Q: An asparagine sits between an isoleucine and a proline in a loop of our target, a bacterial HIT domain-containing protein. The binder is an antibody Fv.

Target: MDCIFCKIAKKEILKEFIYKDQEMMVFPDINPIAPVHLLIMPKKHIVDFLDLEDNLLFGKLKTVIQKLIKNQKLEDRGYKIIVNGGGAQIINHLHFHLIGPLGKKVSIE

Starting design: VH: QVQLEQSGAEVKKPGSSVKVSCKASGPNFDDYIISWVRQAPGQGLEWMGRIVRISGYTNYAQKFQGRVTFTADKSTATSYMELRSLKSEDTAVYYCARSDIDGPPNGMEVWGLGTTVTVSS VL: DIVMTQSPLSLPVIPGEPASISCRSSQSLLDLYLNLFRDWYLQKPGQSPQLLIYLLSNRFSGVPDRFSGSGSGTDFTLTISRVEAEDVGVYYCLQLFQKARYTFGGGTKLEIK

Structure prediction before any mutation:
């Protein structure tokens, strides 16, 4: 498989991780649009969000993203979580973007 | 169809500063990036840096780090490039250009007409 | 500092014939992901630059399909399958080389022979 993210997962391309475990890896976007711009993904090659059939894996992705929001101190400074699919993505390996701080539009109580 | 309106030509003395404005008009529904690109007479394009409107996040080319500041005023849809300690080598046309973030990425899709800055004693 | 070298510097072409312009980084890119962030711009005489190709191979809206982008490794290429008189101007490549920092190539002047 000729996927750049798969090569990173296999250590064929060296990358400095913000977080990784057996199933997931997290590293900064090389073209950031905010002081925090992280890519969060399974190491397993899944092409599109529509192809994510493993509910346990999705639950783990959610948990990792929630931990990153806290670790990066974004809880009340405004953040976005984005997944691109259906051809809007640059790389055909499922990944989420965590972007912030963006500032608040509403008060969170 | 977004348009970028830049401030008018300026003549400056060495050692002074210049501040060029770039106002977005037309539909401005989404977040965008404003890039600044200059072109000295008879020369190629030189990327100076960019600012992300929503985050205020800036990235400058190393050559300009410490000498240039980009700002954005969300209420007026206007971005600014201030270049300090001007030298004759800074004589150029200064362009602003816009990239959308929320659509398909990520070229500089819309360009201003340029602002001529002449630095002479 | 990264330098993007364009070749050729000048490209006289007979209308109807193909043209090819290439860019090469002066240094190896450590991150293969950077290879996707490659644009081409055209500056027609007396005009602002305009986007032709973004993300290596995607044509911007309104750009004729005779323009195509491709590349591998440190090199990438703009191809015009059949040059027309309206294609005259200076072509610039653009490459992301570090965290949101970009470098233009030096330009290729395309002119009608």
């Amino acid at each position: 498989m000729d996927c750049i993210f798969c090569k990173i997962a296999k250590k064929e391309i060296l990358k400095e991780f913000i977080y990784k475990d057996q199933e997931m890896m997290v590293f900064p976007d090389i073209n950031p649009i905010a002081p925090v711009h992280l890519l969060i993904m399974p190491k397993k090659h899944i092409v599109d969000f529509l192809d994510l059939e493993d509910n346990l894996l999705f639950g783990k992705l959610k948990t990792v993203i929630q931990k990153l929001i806290k670790n990066q101190k974004l809880e009340d400074r405004g953040y976005k979580i984005i997944v691109n699919g259906g051809g809007a993505q640059i790389i055909n390996h499922l990944h989420f973007h965590l972007i912030g701080p963006l500032g608040k539009k509403v008060s969170i109580e | 169809q977004v348009q970028l309106e830049q401030s008018g030509a300026e003549v400056k003395k060495p050692g002074s500063s210049v501040k060029v404005s770039c106002k977005a008009s037309g539909p401005n529904f989404d977040d965008y990036i404003i890039s600044w690109v200059r072109q000295a007479p008879g020369q190629g394009l030189e990327w100076m840096g960019r600012i992300v409107r929503i985050s205020g996040y800036t990235n400058y080319a190393q050559k300009f780090q410490g000498r240039v500041t980009f700002t954005a005023d969300k209420s007026t849809a206007t971005s600014y490039m201030e270049l300090r300690s001007l030298k004759s080598e800074d004589t150029a046309v200064y362009y602003c250009a816009r990239s959308d973030i929320d659509g398909p990425p990520n070229g500089m899709e819309v360009w201003g007409l340029g602002t001529t800055v002449t630095v002479s004693s | 500092d990264i330098v993007m070298t364009q070749s050729p510097l000048s490209l006289p072409v007979i209308p109807g014939e193909p043209a090819s312009i290439s860019c090469r980084s002066s240094q190896s890119l450590l991150d293969l992901y950077l290879n996707l962030f490659r644009d081409w711009y055209l500056q027609k005489p007396g005009q602002s630059p305009q986007l032709l190709i973004y993300l290596l191979s995607n044509r911007f809206s309104g750009v004729p399909d005779r323009f195509s982008g491709s590349g591998s490794g440190t090199d990438f290429t703009l191809t015009i399958s059949r040059v027309e008189a309206e294609d005259v101007g200076v072509y610039y490549c653009l490459q992301l080389f570090q965290k949101a920092r970009y470098t233009f190539g030096g330009g290729t002047k395309l002119e009608i022979k």

How should I read the results?

A: Both the structures and the binding verdicts are computed, not measured. Numbering is sequential along each chain; H: and L: mark heavy and light residues, and unprefixed residues are the target's. Each candidate is made from and compared with the template, the best design so far.

Q: Is H:Y57F predicted to retain, exceed or fall short of the template's binding?

A: It retains it, and the template stays. In CDR-H2, phenylalanine covers Pro32, Ile33, Ala34 and Pro35 just as tyrosine does, so the hydroxyl seems dispensable.

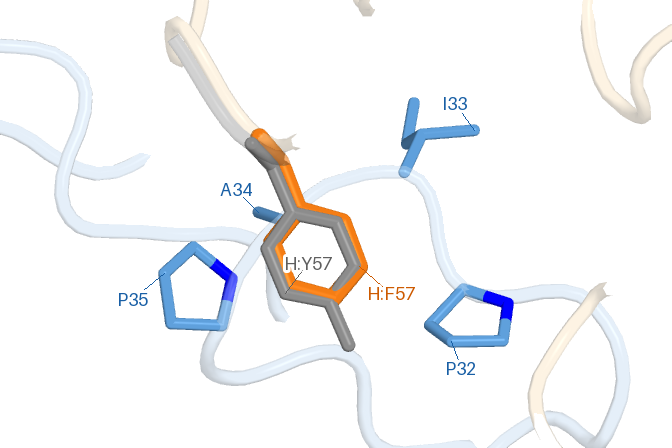
H:Y57F beside Pro32, Ile33, Ala34 and Pro35, with the old side chain gray, the new one orange and the target blue. The close-ups each come from a single predicted structure, whose polar contacts are dashed; the text counts only contacts that most of the models share.

Q: Is H:S55R+H:Y57S+H:N59K+H:D102G bad news for predicted binding?

A: Yes, very bad, and no reliable pose emerges. In the template, H:Ser55 hydrogen-bonds to Ile33's backbone, while H:Asn59 and H:Asp102 only graze the target. Losing the H:Tyr57 ring is a plausible cause, but no edit is isolated.

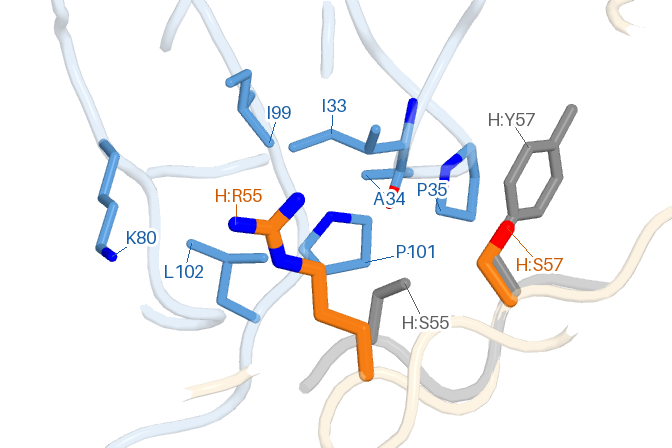
H:S55R+H:Y57S laid onto the template's pose, near Ile33, Ala34, Pro35 and Leu102.

Q: Is L:Y33L+L:Y102W a predicted improvement or a regression?

A: Neither, so the template stays. In CDR-L1, L:Leu33 keeps Ile30 and trades Ile91 for the helix residues Ile4 and Phe5. In CDR-L3, tryptophan forfeits L:Tyr102's hydrogen bond to Asn31. Elsewhere, H:Pro104 gains Ala88. Gains and losses may cancel.

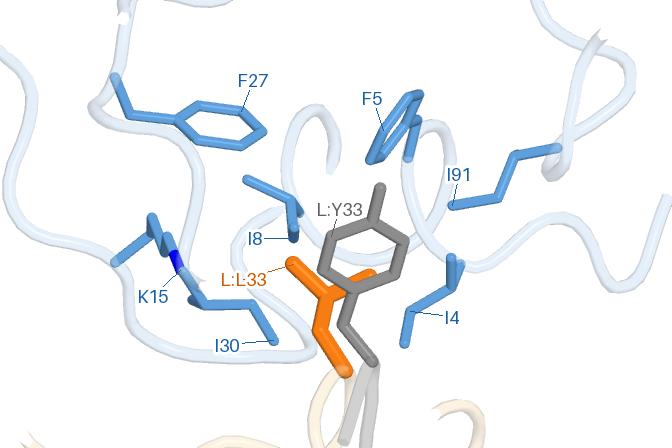
L:Y33L among Ile4, Phe5, Ile30 and Ile91.

Q: How does H:V52I+H:Y57W compare in predicted binding?

A: It falls short. H:Ile52 still meets Ile33, and H:Trp57 still spans Pro32 through Pro35. The contacts don't explain the drop, though the added bulk gains no new partner.

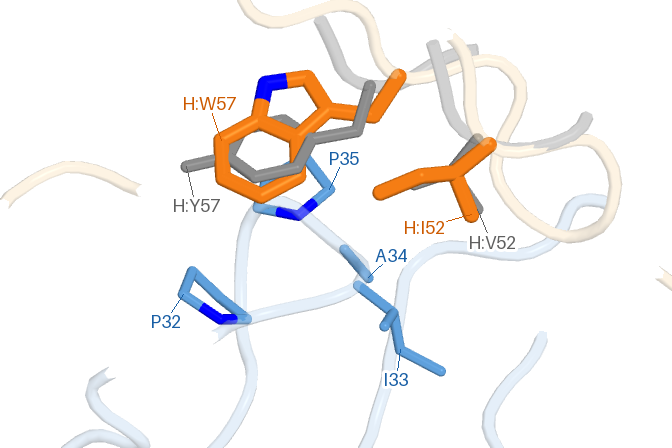
H:V52I+H:Y57W against Pro32, Ile33, Ala34 and Pro35.

Q: Does H:I33T+L:L32V+L:L34I+L:F37L hurt predicted binding?

A: Yes, badly, leaving the pose uncertain. In the template, H:Ile33 skims the target's Ile33, L:Leu32 touches Ile13, L:Leu34 touches Ile30, and L:Phe37 meets Asn31 and Ile90. Shrinking or reshaping these side chains together probably spoils the hydrophobic fit.

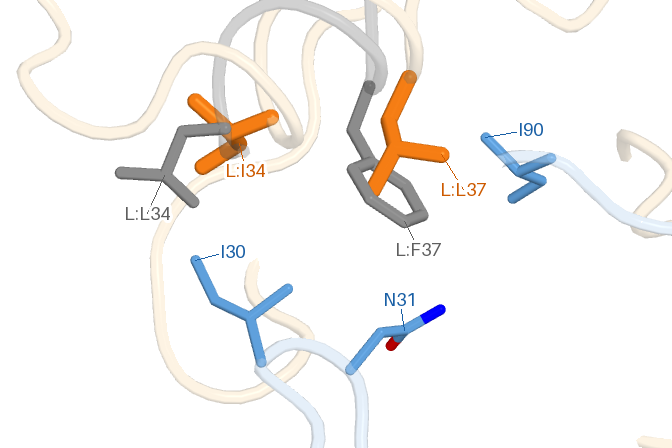
L:L34I+L:F37L near Ile30, Asn31 and Ile90.

Q: Is H:D31N+H:I54L+H:P104K+L:Y33L a step forward or back in the predictions?

A: Forward, and it becomes the template. H:Leu54 rests against Lys80 and Leu102, where isoleucine only brushed Leu102. L:Leu33 again reaches Ile4 and Phe5, and H:Lys104 grazes Ala88. H:Asp31's salt bridge with Lys80 disappears. Better nonpolar packing may outweigh that loss, though the credit can't be divided.

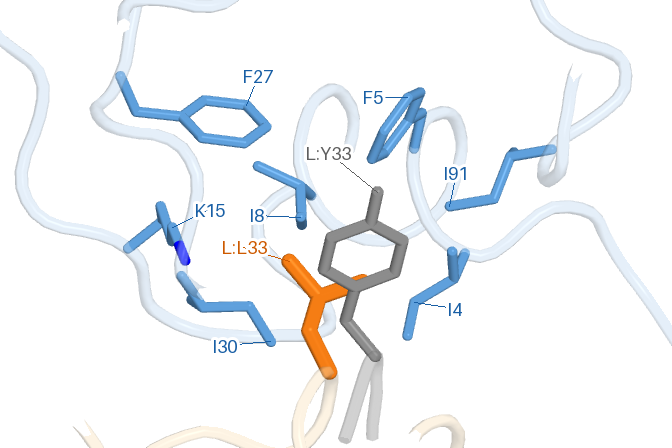
L:Y33L with Ile4, Phe5, Ile30 and Ile91.

Q: Does L:L96W retain, exceed or fall short of the template's predicted binding?

A: It falls far short, with no dependable pose. L:Leu96 in CDR-L3 lies against Ile30 and Asn31, where tryptophan is probably too large.

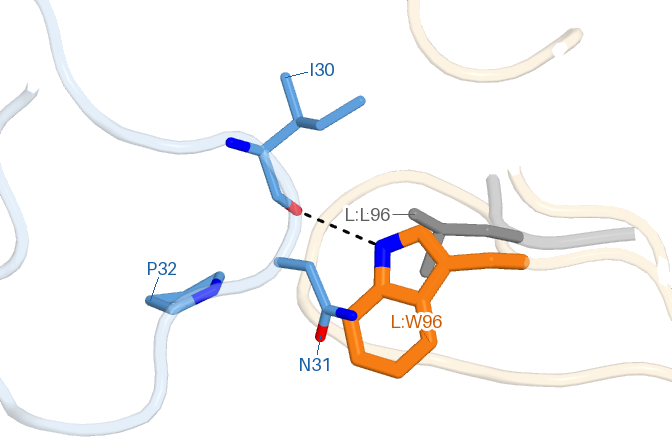
L:L96W beside Ile30, Asn31 and Pro32.

Q: Is H:R50L bad news for modelled binding?

A: Yes, very. H:Arg50 in CDR-H2 hydrogen-bonds to Asn31 and Pro32's backbone. Leucine, shorter and nonpolar, makes no lasting contact. As this edit stands alone, those bonds look central.

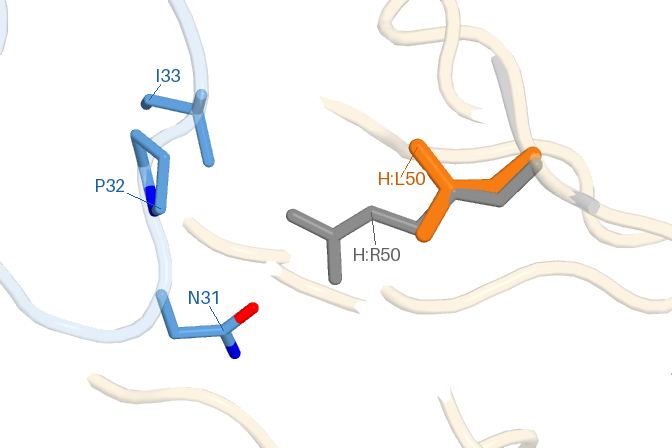
H:R50L near Asn31, Pro32 and Ile33.

Q: Is H:G103S a predicted improvement or a regression?

A: It performs on par and isn't kept. This CDR-H3 glycine only skims Asn84 and Ala88, and serine finds no stable partner, so little seems at stake.

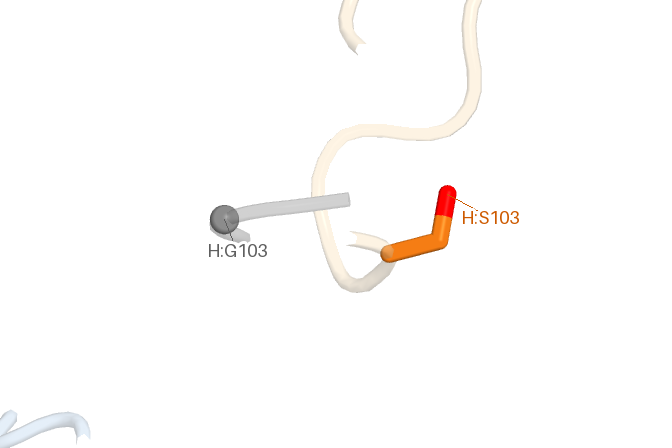
H:G103S, with the old binder laid onto the new pose and no target residue close enough to draw.

Q: Where does H:L54V+H:G103Y+L:L96F+L:K99R stand in predicted binding?

A: Far below the template. H:Val54 keeps Leu102 but loses Lys80, while H:Tyr103 and L:Arg99 give up their predecessors' faint contacts. L:Phe96 still touches Ile30 and Asn31. Its ring might crowd that spot, as tryptophan may, but the cause isn't isolated.

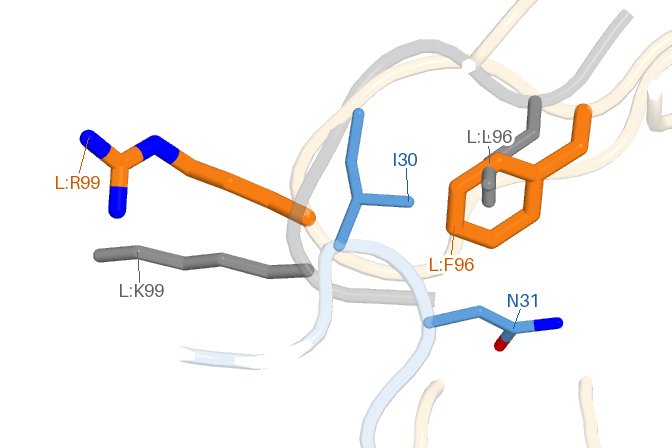
L:L96F+L:K99R near Ile30 and Asn31.

Q: Does L:L32P harm predicted binding?

A: No, it helps, and this candidate becomes the template. Proline touches Ile13 just as leucine does, so the contacts don't explain the gain. Its ring may steady CDR-L1 in a suitable shape.

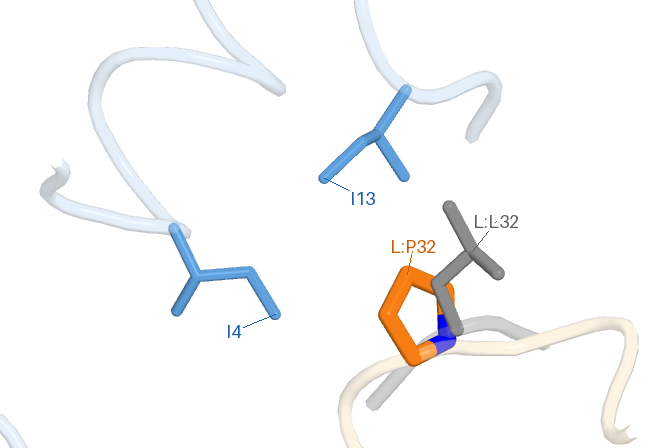
L:L32P beside Ile4 and Ile13.

Q: Do the predictions make L:L33I+L:L55E an improvement or a regression?

A: A large regression. L:Ile33 keeps Ile30 but exchanges Ile4 and Phe5 for Ile91. In CDR-L2, L:Glu55 still meets Ile90, putting a charge against a nonpolar side chain, which is probably costly. L:Leu36 gains Ile90, but H:Leu54 loses Lys80 and Leu102, and H:Ser55 loses Ala34. Either edit could be responsible.

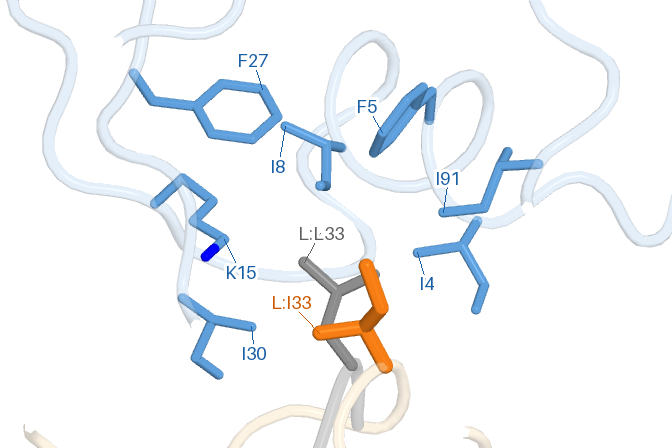
L:L33I among Ile4, Phe5, Ile30 and Ile91.

Q: Is L:L55G expected to match, exceed or fall short of the template's binding?

A: It falls short. Glycine has no side chain to cover Ile90. L:Leu36 picks up that contact, apparently without making up for the missing leucine.

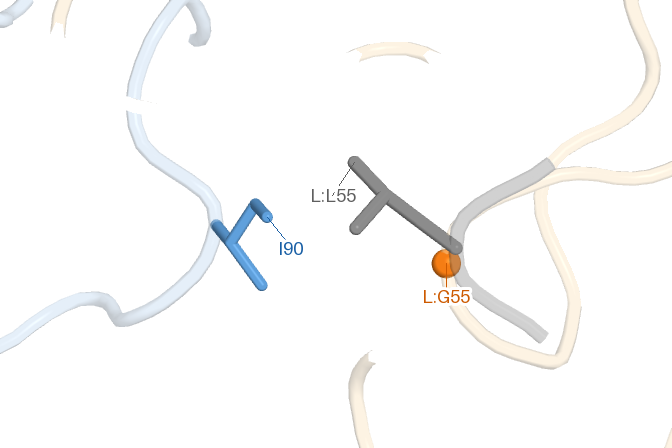
L:L55G near Ile90.

Q: Is H:P105L bad news for predicted binding?

A: Neither good nor bad, so the template stays. This CDR-H3 position meets Ile90 as proline and Asn31 as leucine, seemingly an even trade.

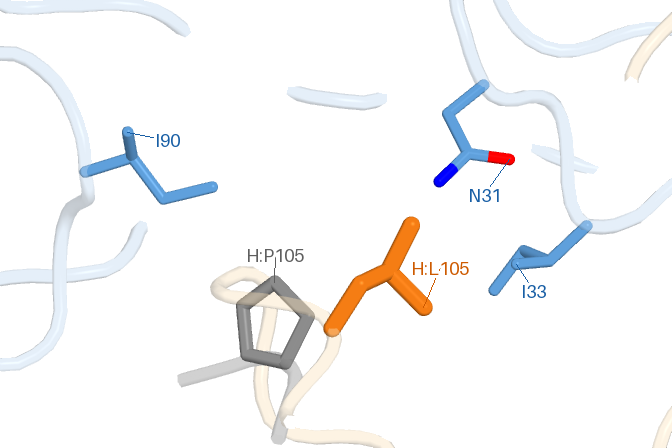
H:P105L near Asn31, Ile33 and Ile90.

Q: Does H:S55Y+L:F37Y improve or worsen predicted binding?

A: It improves it and becomes the template. H:Tyr55 gives up serine's backbone hydrogen bond and Ala34 contact to lie against Ile33 and Leu102. L:Tyr37 keeps Ile30 and Asn31 but leaves Ile90. Elsewhere, L:Lys99 settles against Pro32, H:Leu54 loses Lys80 and Leu102, and L:Leu33 loses Ile30. The broader nonpolar surface at H:Tyr55 may explain the gain, though neither edit appears alone.

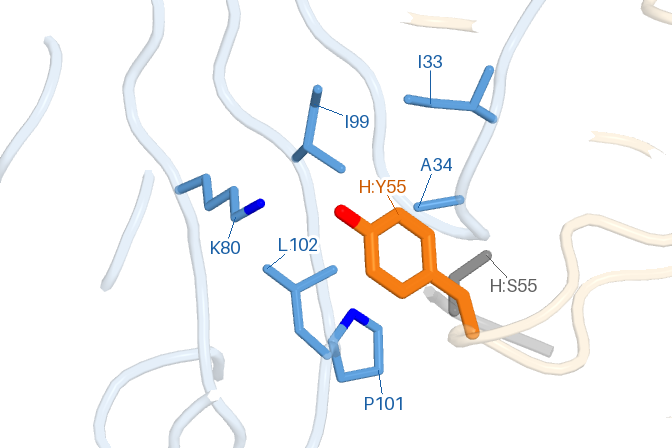
H:S55Y near Ile33, Ala34, Lys80 and Leu102.

Q: Which design is best overall?

A: That last candidate, which carries H:D31N+H:I54L+H:S55Y+H:P104K+L:L32P+L:Y33L+L:F37Y. It is predicted to bind far better than the start, with a confidently modelled interface.

Final design: VH: QVQLEQSGAEVKKPGSSVKVSCKASGPNFDNYIISWVRQAPGQGLEWMGRIVRLYGYTNYAQKFQGRVTFTADKSTATSYMELRSLKSEDTAVYYCARSDIDGKPNGMEVWGLGTTVTVSS VL: DIVMTQSPLSLPVIPGEPASISCRSSQSLLDPLLNLYRDWYLQKPGQSPQLLIYLLSNRFSGVPDRFSGSGSGTDFTLTISRVEAEDVGVYYCLQLFQKARYTFGGGTKLEIK

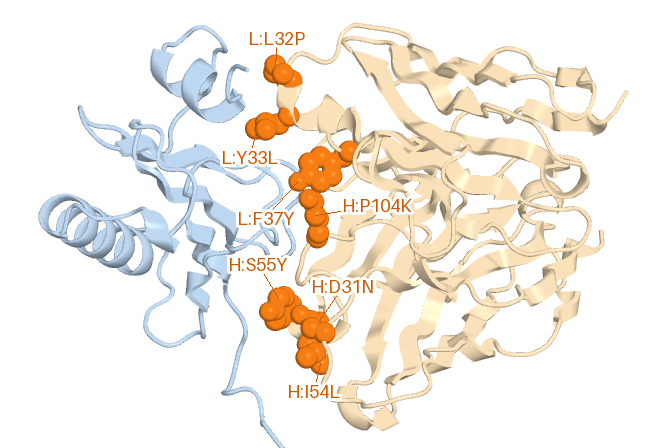
The final complex, with the target pale blue, the binder pale orange and side chains that differ from the start as orange spheres.

Q: What does this target want from a binder?

A: The predictions favor a few polar anchors surrounded by close-fitting nonpolar side chains, centred on the loop from Ile30 to Pro35. H:Arg50 hydrogen-bonds to Asn31 and Pro32's backbone, and is the best-supported anchor. L:Tyr102 also bonds to Asn31, and L:Asp31 pairs with Lys15, though neither is tested alone.

Around them, the predictions favor tyrosine or phenylalanine at H:57 over Pro32 through Pro35, leucine at L:96 against Ile30 and Asn31, leucine at L:55 on Ile90, and proline at L:32 by Ile13. With credit shared among edits, they also favor tyrosine at H:55 and L:37, and leucine at L:33 to reach Ile4 and Phe5.

They argue against trading H:Arg50 for leucine, putting tryptophan at L:96 or stripping the side chain from L:55. Less certainly, they discourage a charge beside Ile90, extra bulk at H:52 and H:57 together, and reshaping several CDR-L1 contacts at once.